The target is a DsrE/DsrF-like family protein from Euzebya.

Target sequence: MIASAALVLNAGSANEQTITALGLVERLVERGVTVRVFAHDEAAVLSAGTHPVARAVEGLIRKGVLGGPLQWIVETDASVALGVDGRQATGVIEGDHAELWGVVRDADLVLSVGVGS

Starting binder sequence: MTVKEAKEIFKEYSGDFFVGGKKKELIDEAAELLLEEVKNYSEDTQEKIIKSLSNKKVKELLN

Computed backbone of the complex, before any changes:
């Protein structure tokens, strides 16, 4: 039985919540859980080549090839608005709200990183 | 924070949009993995991080 999780991200900083979310994704992928990340708003920068965590994101995508599937989906409009649409790491998928609906509908567990203070 | 507390947080926020018996096993596993990720932070930081993981923003985006 293949379980699936969705993680919806909206923050672009490398804070404790973001780092923990990336670690959780990694552990789920290692367990064979299908993970789909949908990054919107400022989170579109997390996978751009200049961001501090972008290499970790790229590493997660590569691990998904060897373990359970990982899809890292970036909201196209956010990527364009932030000027990073040409800088997304290899393997990042561009999507819109239709992709978000699909990701949420198919997931057994949906989580988001809340905006912290 | 204990595993039981983390599972209660996930139960509170996890199921509004979703169907199926598989969720309990995934929720339990996710809570355990999350506690391992945060075990070296202070208890206050652990609670802050775990509470930040919710589907409230997802519901707002879908509405």
């Amino acid at each position: 039985m293949i379980a699936s999780a969705a993680l919806v991200l909206n923050a672009g900083s490398a804070n404790e919540q973001t780092i923990t979310a990336l670690g959780l994704v990694e552990r789920l992928v290692e367990r064979g859980v299908t993970v789909r990340v949908f990054a919107h708003d400022e989170a579109a920068v997390l996978s751009a080549g200049t961001h501090p965590v972008a290499r970790a994101v790229e590493g997660l995508i590569r691990k998904g090839v060897l373990g359970g599937p990982l899809q890292w989906i970036v909201e196209t409009d956010a990527s364009v608005a932030l000027g990073v649409d040409g800088r997304q790491a290899t393997g990042v998928i561009e999507g819109d709200h239709a992709e978000l609906w699909g990701v949420v509908r198919d997931a057994d567990l949906v989580l988001s990183v809340g905006v912290g203070s | 924070m204990t595993v039981k507390e983390a599972k209660e947080i996930f139960k509170e926020y996890s199921g509004d949009f979703f169907v199926g018996g598989k969720k309990k096993e995934l929720i339990d596993e996710a809570a355990e993995l999350l506690l391992e990720e945060v075990k070296n932070y202070s208890e206050d930081t652990q609670e802050k991080i775990i509470k930040s993981l919710s589907n409230k923003k997802v519901k707002e985006l879908l509405n």

All structures and outcomes described here are computed predictions, not laboratory measurements.

## Mutant S52->V

Note on S52->V: predicted binding falls sharply. S52, in the binder's third helix, only grazes target Q17, S112 and V113, and the mutant has no reliable bound structure. Valine replaces a hydroxyl with a branched, nonpolar group, which may be awkward in this partly polar spot. The starting design remains the parent, the best design so far.

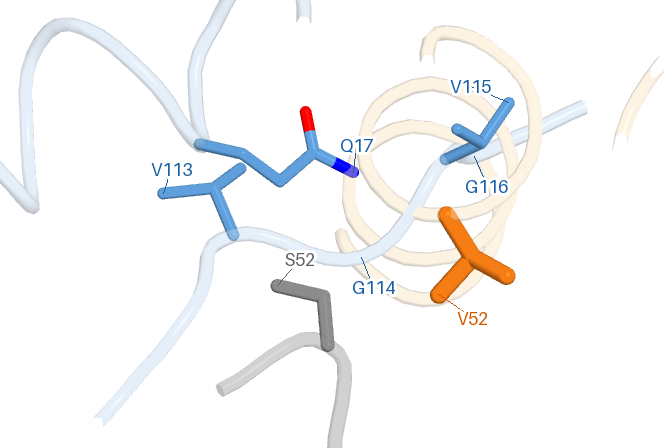
S52->V laid onto the parent's pose beside target Q17, V113, G114, V115 and G116, with the old side chain gray, the new one orange and target residues blue. Dashes in these pictures mark polar contacts in a single prediction; the text follows the consensus of the predictions, so the two can differ.

## Mutant K22->E, E37->A

Once K22->E and E37->A are made, the binder is predicted to hold the target more loosely. In the parent, loop residue K22 rests against target M1 and D108, while E37, in the second helix, lies against target G23 and R27 and forms a salt bridge with the arginine. The mutant cannot be placed with confidence. One mutation brings negative charge near an aspartate and the other removes most of a contacting side chain; either could be responsible, and neither is kept.

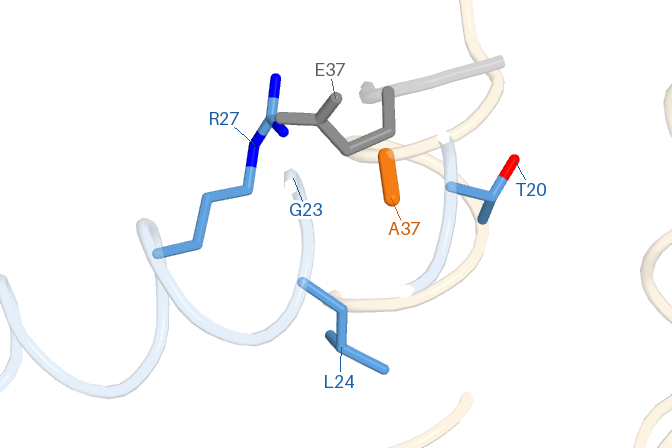
E37->A with target T20, G23, L24 and R27.

## Mutant E25->R

After E25->R, the binder shows a large loss in predicted affinity. E25 lies in a loop and has no lasting contact with the target, yet the mutant's position on the target becomes uncertain. The contacts do not explain this, though reversing a charge might disturb the loop. E25 stays.

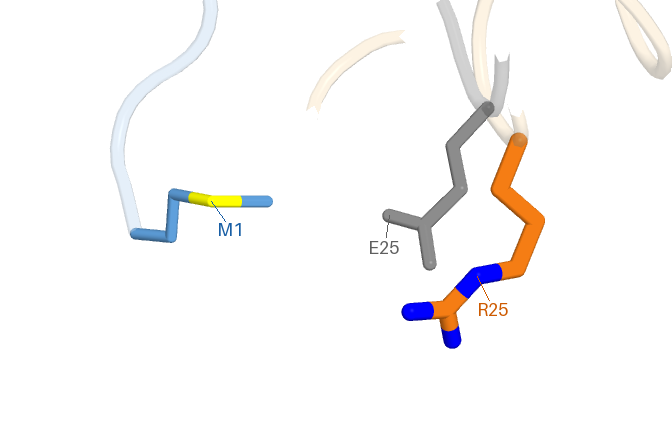
E25->R laid onto the parent's pose, with target M1.

## Mutant L33->E

L33->E is worth a look because it severely impairs modelled binding. From the second helix, L33 nestles against target R27, L28 and R31; with glutamate, no dependable complex emerges. Two arginines might seem to invite an acid, but an arginine's stem is hydrocarbon, and with target L28 these stems probably form a surface better suited to leucine. The parent is unchanged.

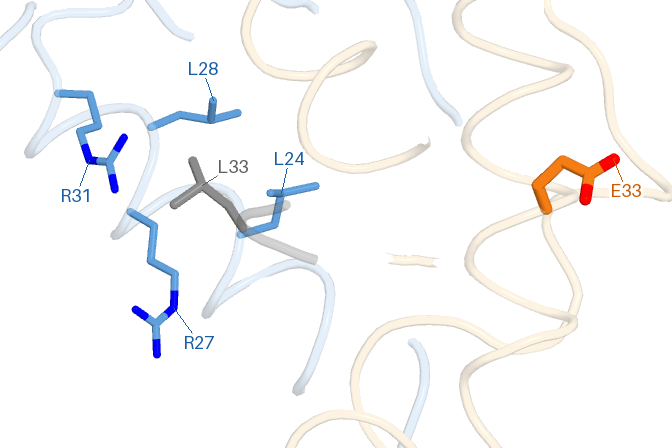
L33->E laid onto the parent's pose, with target L24, R27, L28 and R31.

## Mutant I27->T

With I27->T, predicted binding comes out stronger than the parent's. This loop position hardly meets the target: isoleucine brushes target L109, and threonine brushes target I2. The larger changes occur nearby. Binder F17 and V19 gain contacts with target V104 and R105, respectively, and binder K24 gains a hydrogen bond to the backbone of target V104. Meanwhile, binder K23 and L26 leave target D108, and L26 also leaves target A3.

The smaller, more polar residue may let the loop settle differently against the target. This mutant becomes the parent.

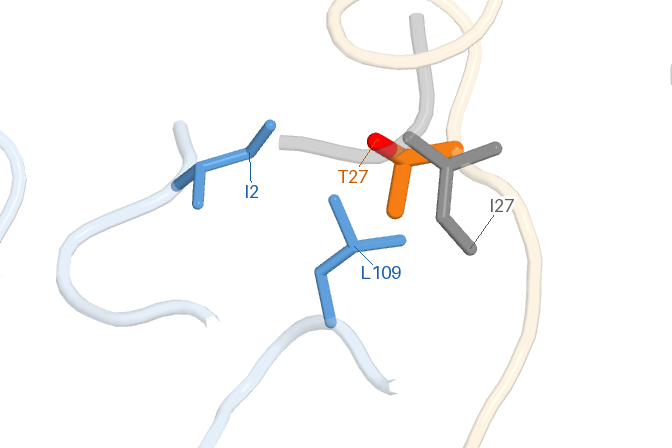
I27->T with target I2 and L109.

## Mutant Y41->W

Note on Y41->W: expected binding drops steeply. Y41, in the loop after the second helix, lies against target E16, whereas the tryptophan mutant has no trustworthy binding arrangement. Aromatic character alone is evidently insufficient, and the site may depend on tyrosine's particular shape or its hydroxyl. Y41 is retained.

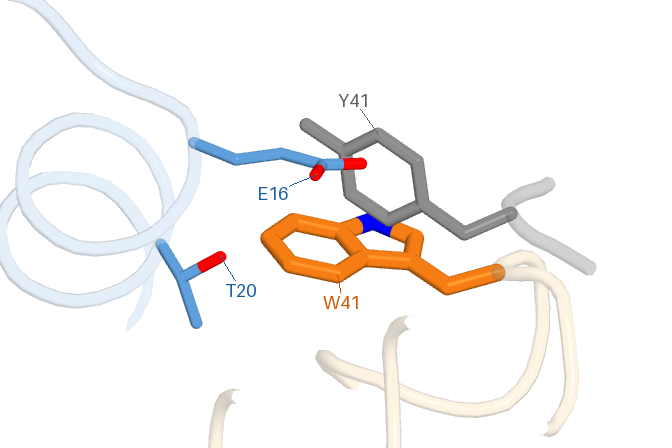
Y41->W with target E16 and T20.

## Mutant Y41->T, L61->H

Once Y41->T and L61->H are introduced, the binder is predicted to bind far more weakly. The parent sets Y41 against target E16, and L61, in the fourth helix, against target H40 and L100. The mutant's placement is unresolved. Threonine lacks tyrosine's reach, and histidine brings polarity to a partly hydrophobic contact, but their effects cannot be separated. Both are dropped.

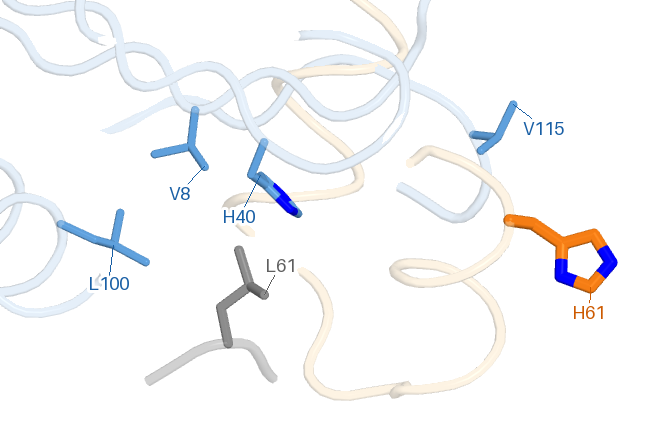
L61->H laid onto the parent's pose, with target V8, H40, L100 and V115.

## Mutant L53->F

After L53->F, the binder gains predicted affinity over the parent. L53, just beyond the third helix, touches target V113 and makes a backbone-to-backbone hydrogen bond with target S112. Phenylalanine keeps both and also reaches target Q17, T20, A21 and L111, while binder S52 loses its contact with target Q17.

The ring appears to fill space between a target helix and strand that leucine leaves open, burying more nonpolar surface without displacing the backbone. F53 is carried forward in the new parent.

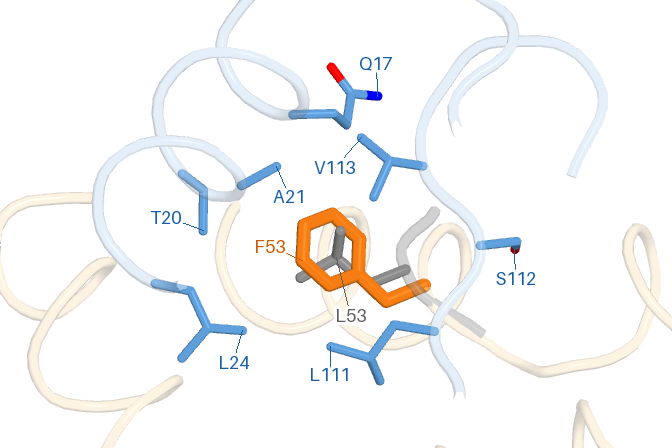
L53->F with target Q17, T20, A21, L24, L111, S112 and V113.

## Mutant E36->H

E36->H is instructive because it leaves modelled binding essentially unmoved. In this parent, E36 in the second helix makes no persistent contact with the target, and neither does its replacement. The position probably faces solvent, where either polar residue can serve. The parent keeps E36.

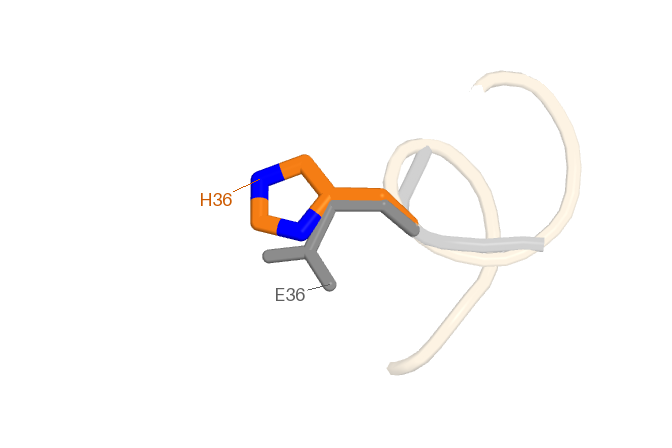
E36->H, with no target residue close enough to be drawn.

## Mutant E37->D

With E37->D, predicted binding is weaker than the parent's. Aspartate preserves the salt bridge to target R27 but, being one carbon shorter, no longer touches target G23. Binder V19 also loses target W101 and binder I49 loses target E16, although binder E29 gains target M1. Charge alone therefore seems insufficient at this position, and the mutation is set aside.

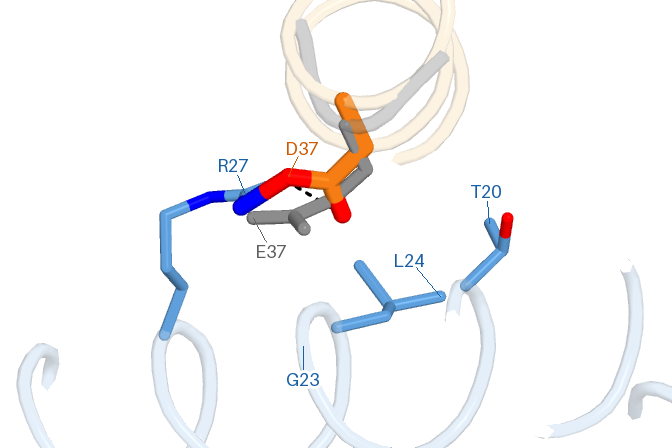
E37->D with target T20, G23, L24 and R27.

## Mutant E37->Q

Note on E37->Q: predicted binding stays about level. Glutamine gives up the salt bridge to target R27, but keeps the contact with target G23 and adds target L24. As with aspartate, binder E29 gains target M1 and binder V19 loses target W101, so those shifts do not distinguish the two outcomes. The comparison suggests that reaching the target helix matters more here than carrying a charge. With no clear gain, E37 remains.

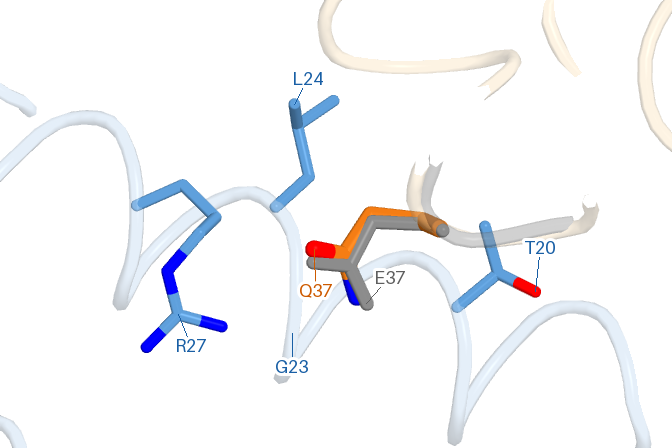
E37->Q with target T20, G23, L24 and R27.

## Mutant L34->V, I49->L

Once L34->V and I49->L are in place, the modelled binder holds the target much more loosely. Position 34, in the second helix, goes from skimming target T20 and L24 to skimming target L24 and L111. Position 49, in the third, keeps target E16 but trades target T20 for Q17.

Binder F10 loses target L111, and binder F53 loses target Q17 and its backbone hydrogen bond to target S112, which binder S54 now makes. Binder K24 and S52 gain target R105 and Q17, respectively. The helices may be seated less well, but neither mutation can be singled out. The pair is discarded.

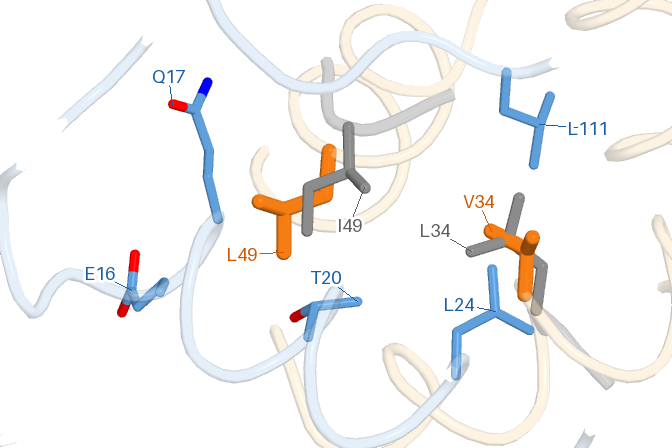
I49->L and L34->V with target E16, Q17, T20, L24 and L111.

## Mutant V19->Y, I49->L

After V19->Y and I49->L, predicted affinity rises above the parent's. In the loop, V19 touches target W101, V104 and R105; tyrosine retains the latter two. L49 again exchanges target T20 for Q17 while keeping target E16. Binder K22 gains a hydrogen bond to the backbone of target D106, and binder E37 and S52 gain packing against target R27 and Q17, respectively. Binder F53 loses target Q17, and binder L62 loses target L100.

A flat ring can lie well along an arginine, so tyrosine may suit target R105, but the gain belongs to the pair. Since L49 is tolerated here, suspicion for the previous loss shifts toward L34->V, alone or in combination. Both Y19 and L49 enter the new parent.

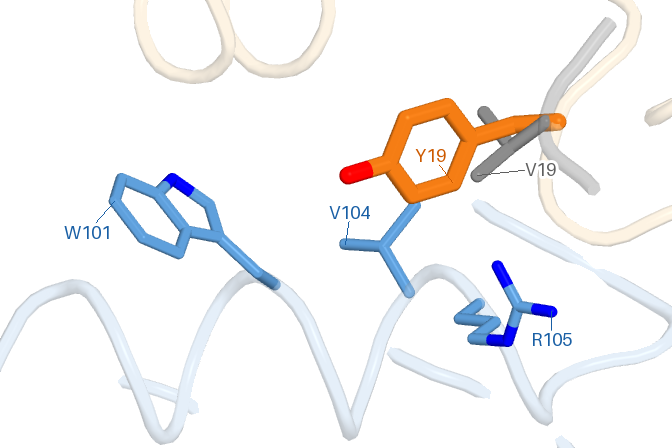
V19->Y with target W101, V104 and R105.

## Mutant E12->K, V38->I

The pair E12->K and V38->I merits a look because it impairs predicted binding. Position 12, in the first helix, has no stable target contact with either charge. Position 38, in the second, meets target T20 with either side chain. Binder S52 even gains a hydrogen bond from its backbone to target S112, and binder F53 regains target Q17. These contacts account for neither the loss nor which mutation causes it. The parent stands.

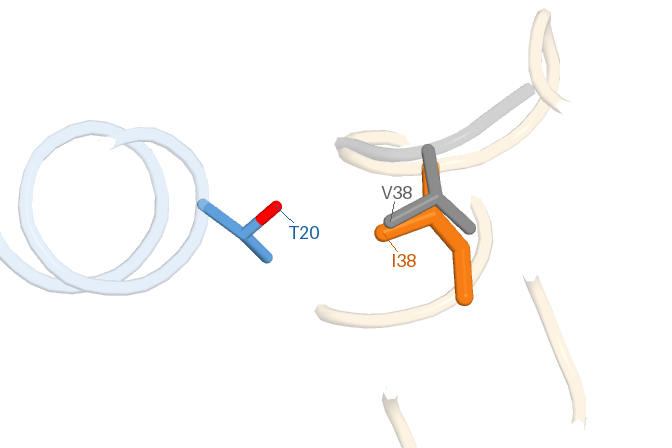
V38->I with target T20.

## Mutant V58->W

With V58->W, computed binding comes out far weaker than the parent's. V58, in the fourth helix, fits among target V8, V104, V110 and S112. Tryptophan keeps three of these but loses target V110, while binder N55 gains target S112 and binder L61 gains target H97. The bulky side chain probably overfills a pocket suited to valine and shifts the helix. V58 is retained.

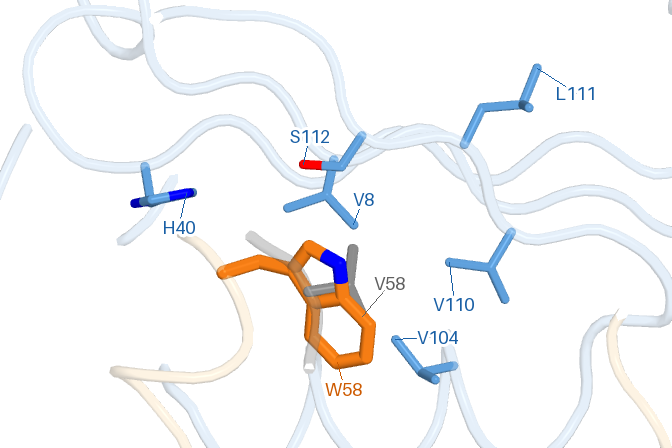
V58->W with target V8, H40, V104, V110, L111 and S112.

## Mutant D28->E

Note on D28->E: predicted binding goes down. Neither residue makes sustained contact with the target, so the interface offers no explanation. D28 lies at the start of the second helix, where aspartate often stabilizes the first turn better than glutamate, and the cost may arise within the binder. D28 stays.

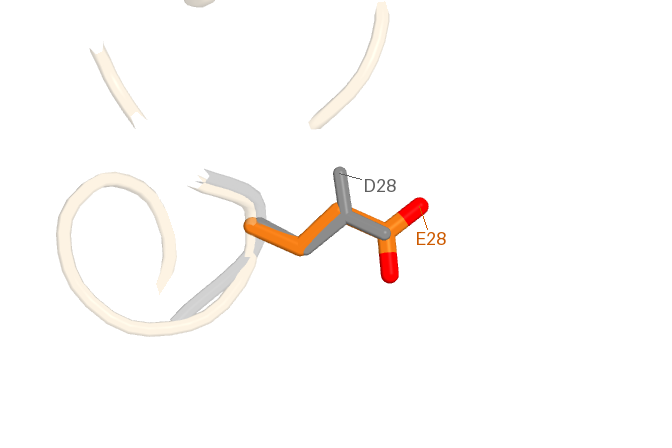
D28->E, with no target residue close enough to be drawn.

## Mutant V38->I

Once V38->I is made alone, the binder is expected to bind more loosely. Isoleucine meets target T20 just as valine does, and binder E29 gains a hydrogen bond to the backbone of target M1. The contacts show no clear cause, though the extra carbon may crowd a close fit. This mutation could thus account for the earlier loss alongside E12->K. It is not kept.

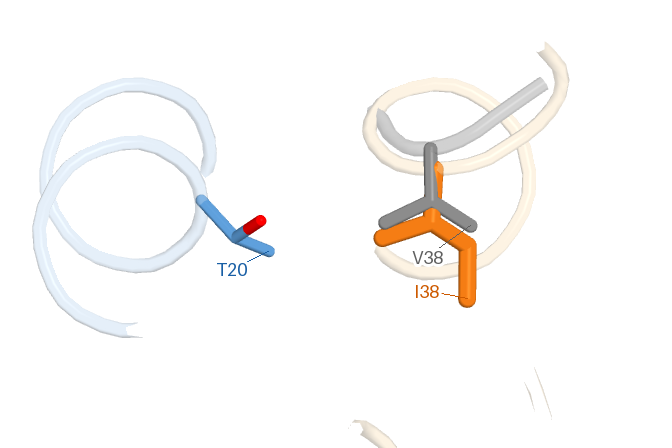
V38->I with target T20.

## The resulting design and what the target favors

The best design carries I27->T, L53->F, V19->Y and I49->L. It has a confidently modelled interface and is predicted to bind far better than the starting design.

Final binder sequence: MTVKEAKEIFKEYSGDFFYGGKKKELTDEAAELLLEEVKNYSEDTQEKLIKSFSNKKVKELLN

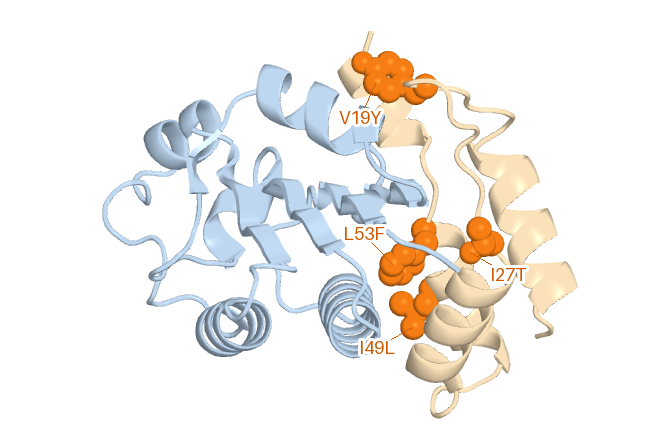
The whole final complex, with the target pale blue, the binder pale orange and side chains that differ from the start as orange spheres.

The predictions favor nonpolar side chains matched closely to the available space. Binder position 53 benefits from phenylalanine against target T20, A21 and V113, whereas position 58 prefers compact valine among target V8, V104, V110 and S112. Binder L61 and L62 extend this patch across target H40, L100, W101 and V104, and binder F10 covers target L111.

Along the target helix running from E16 to R31, the favored binder residues are leucine at 33, valine at 38, tyrosine at 41 and a polar side chain as long as glutamate or glutamine at 37. Serine at 52 suits the edge beside target Q17.

In the binder's long loop, threonine is favored at 27, as is tyrosine at 19 when paired with leucine at 49 in the third helix. Binder F17 and Y19 then cover target V104, R105 and V110, while binder K22 and K24 hydrogen-bond to the target backbone from V104 to A107, and K22 pairs with target D108.

The predictions argue against extra bulk at binder positions 38, 41 and 58, valine at 52, an acid at 33 and shortening at 37. They also favor leaving binder E25 and D28 alone, although neither steadily touches the target where it is tested.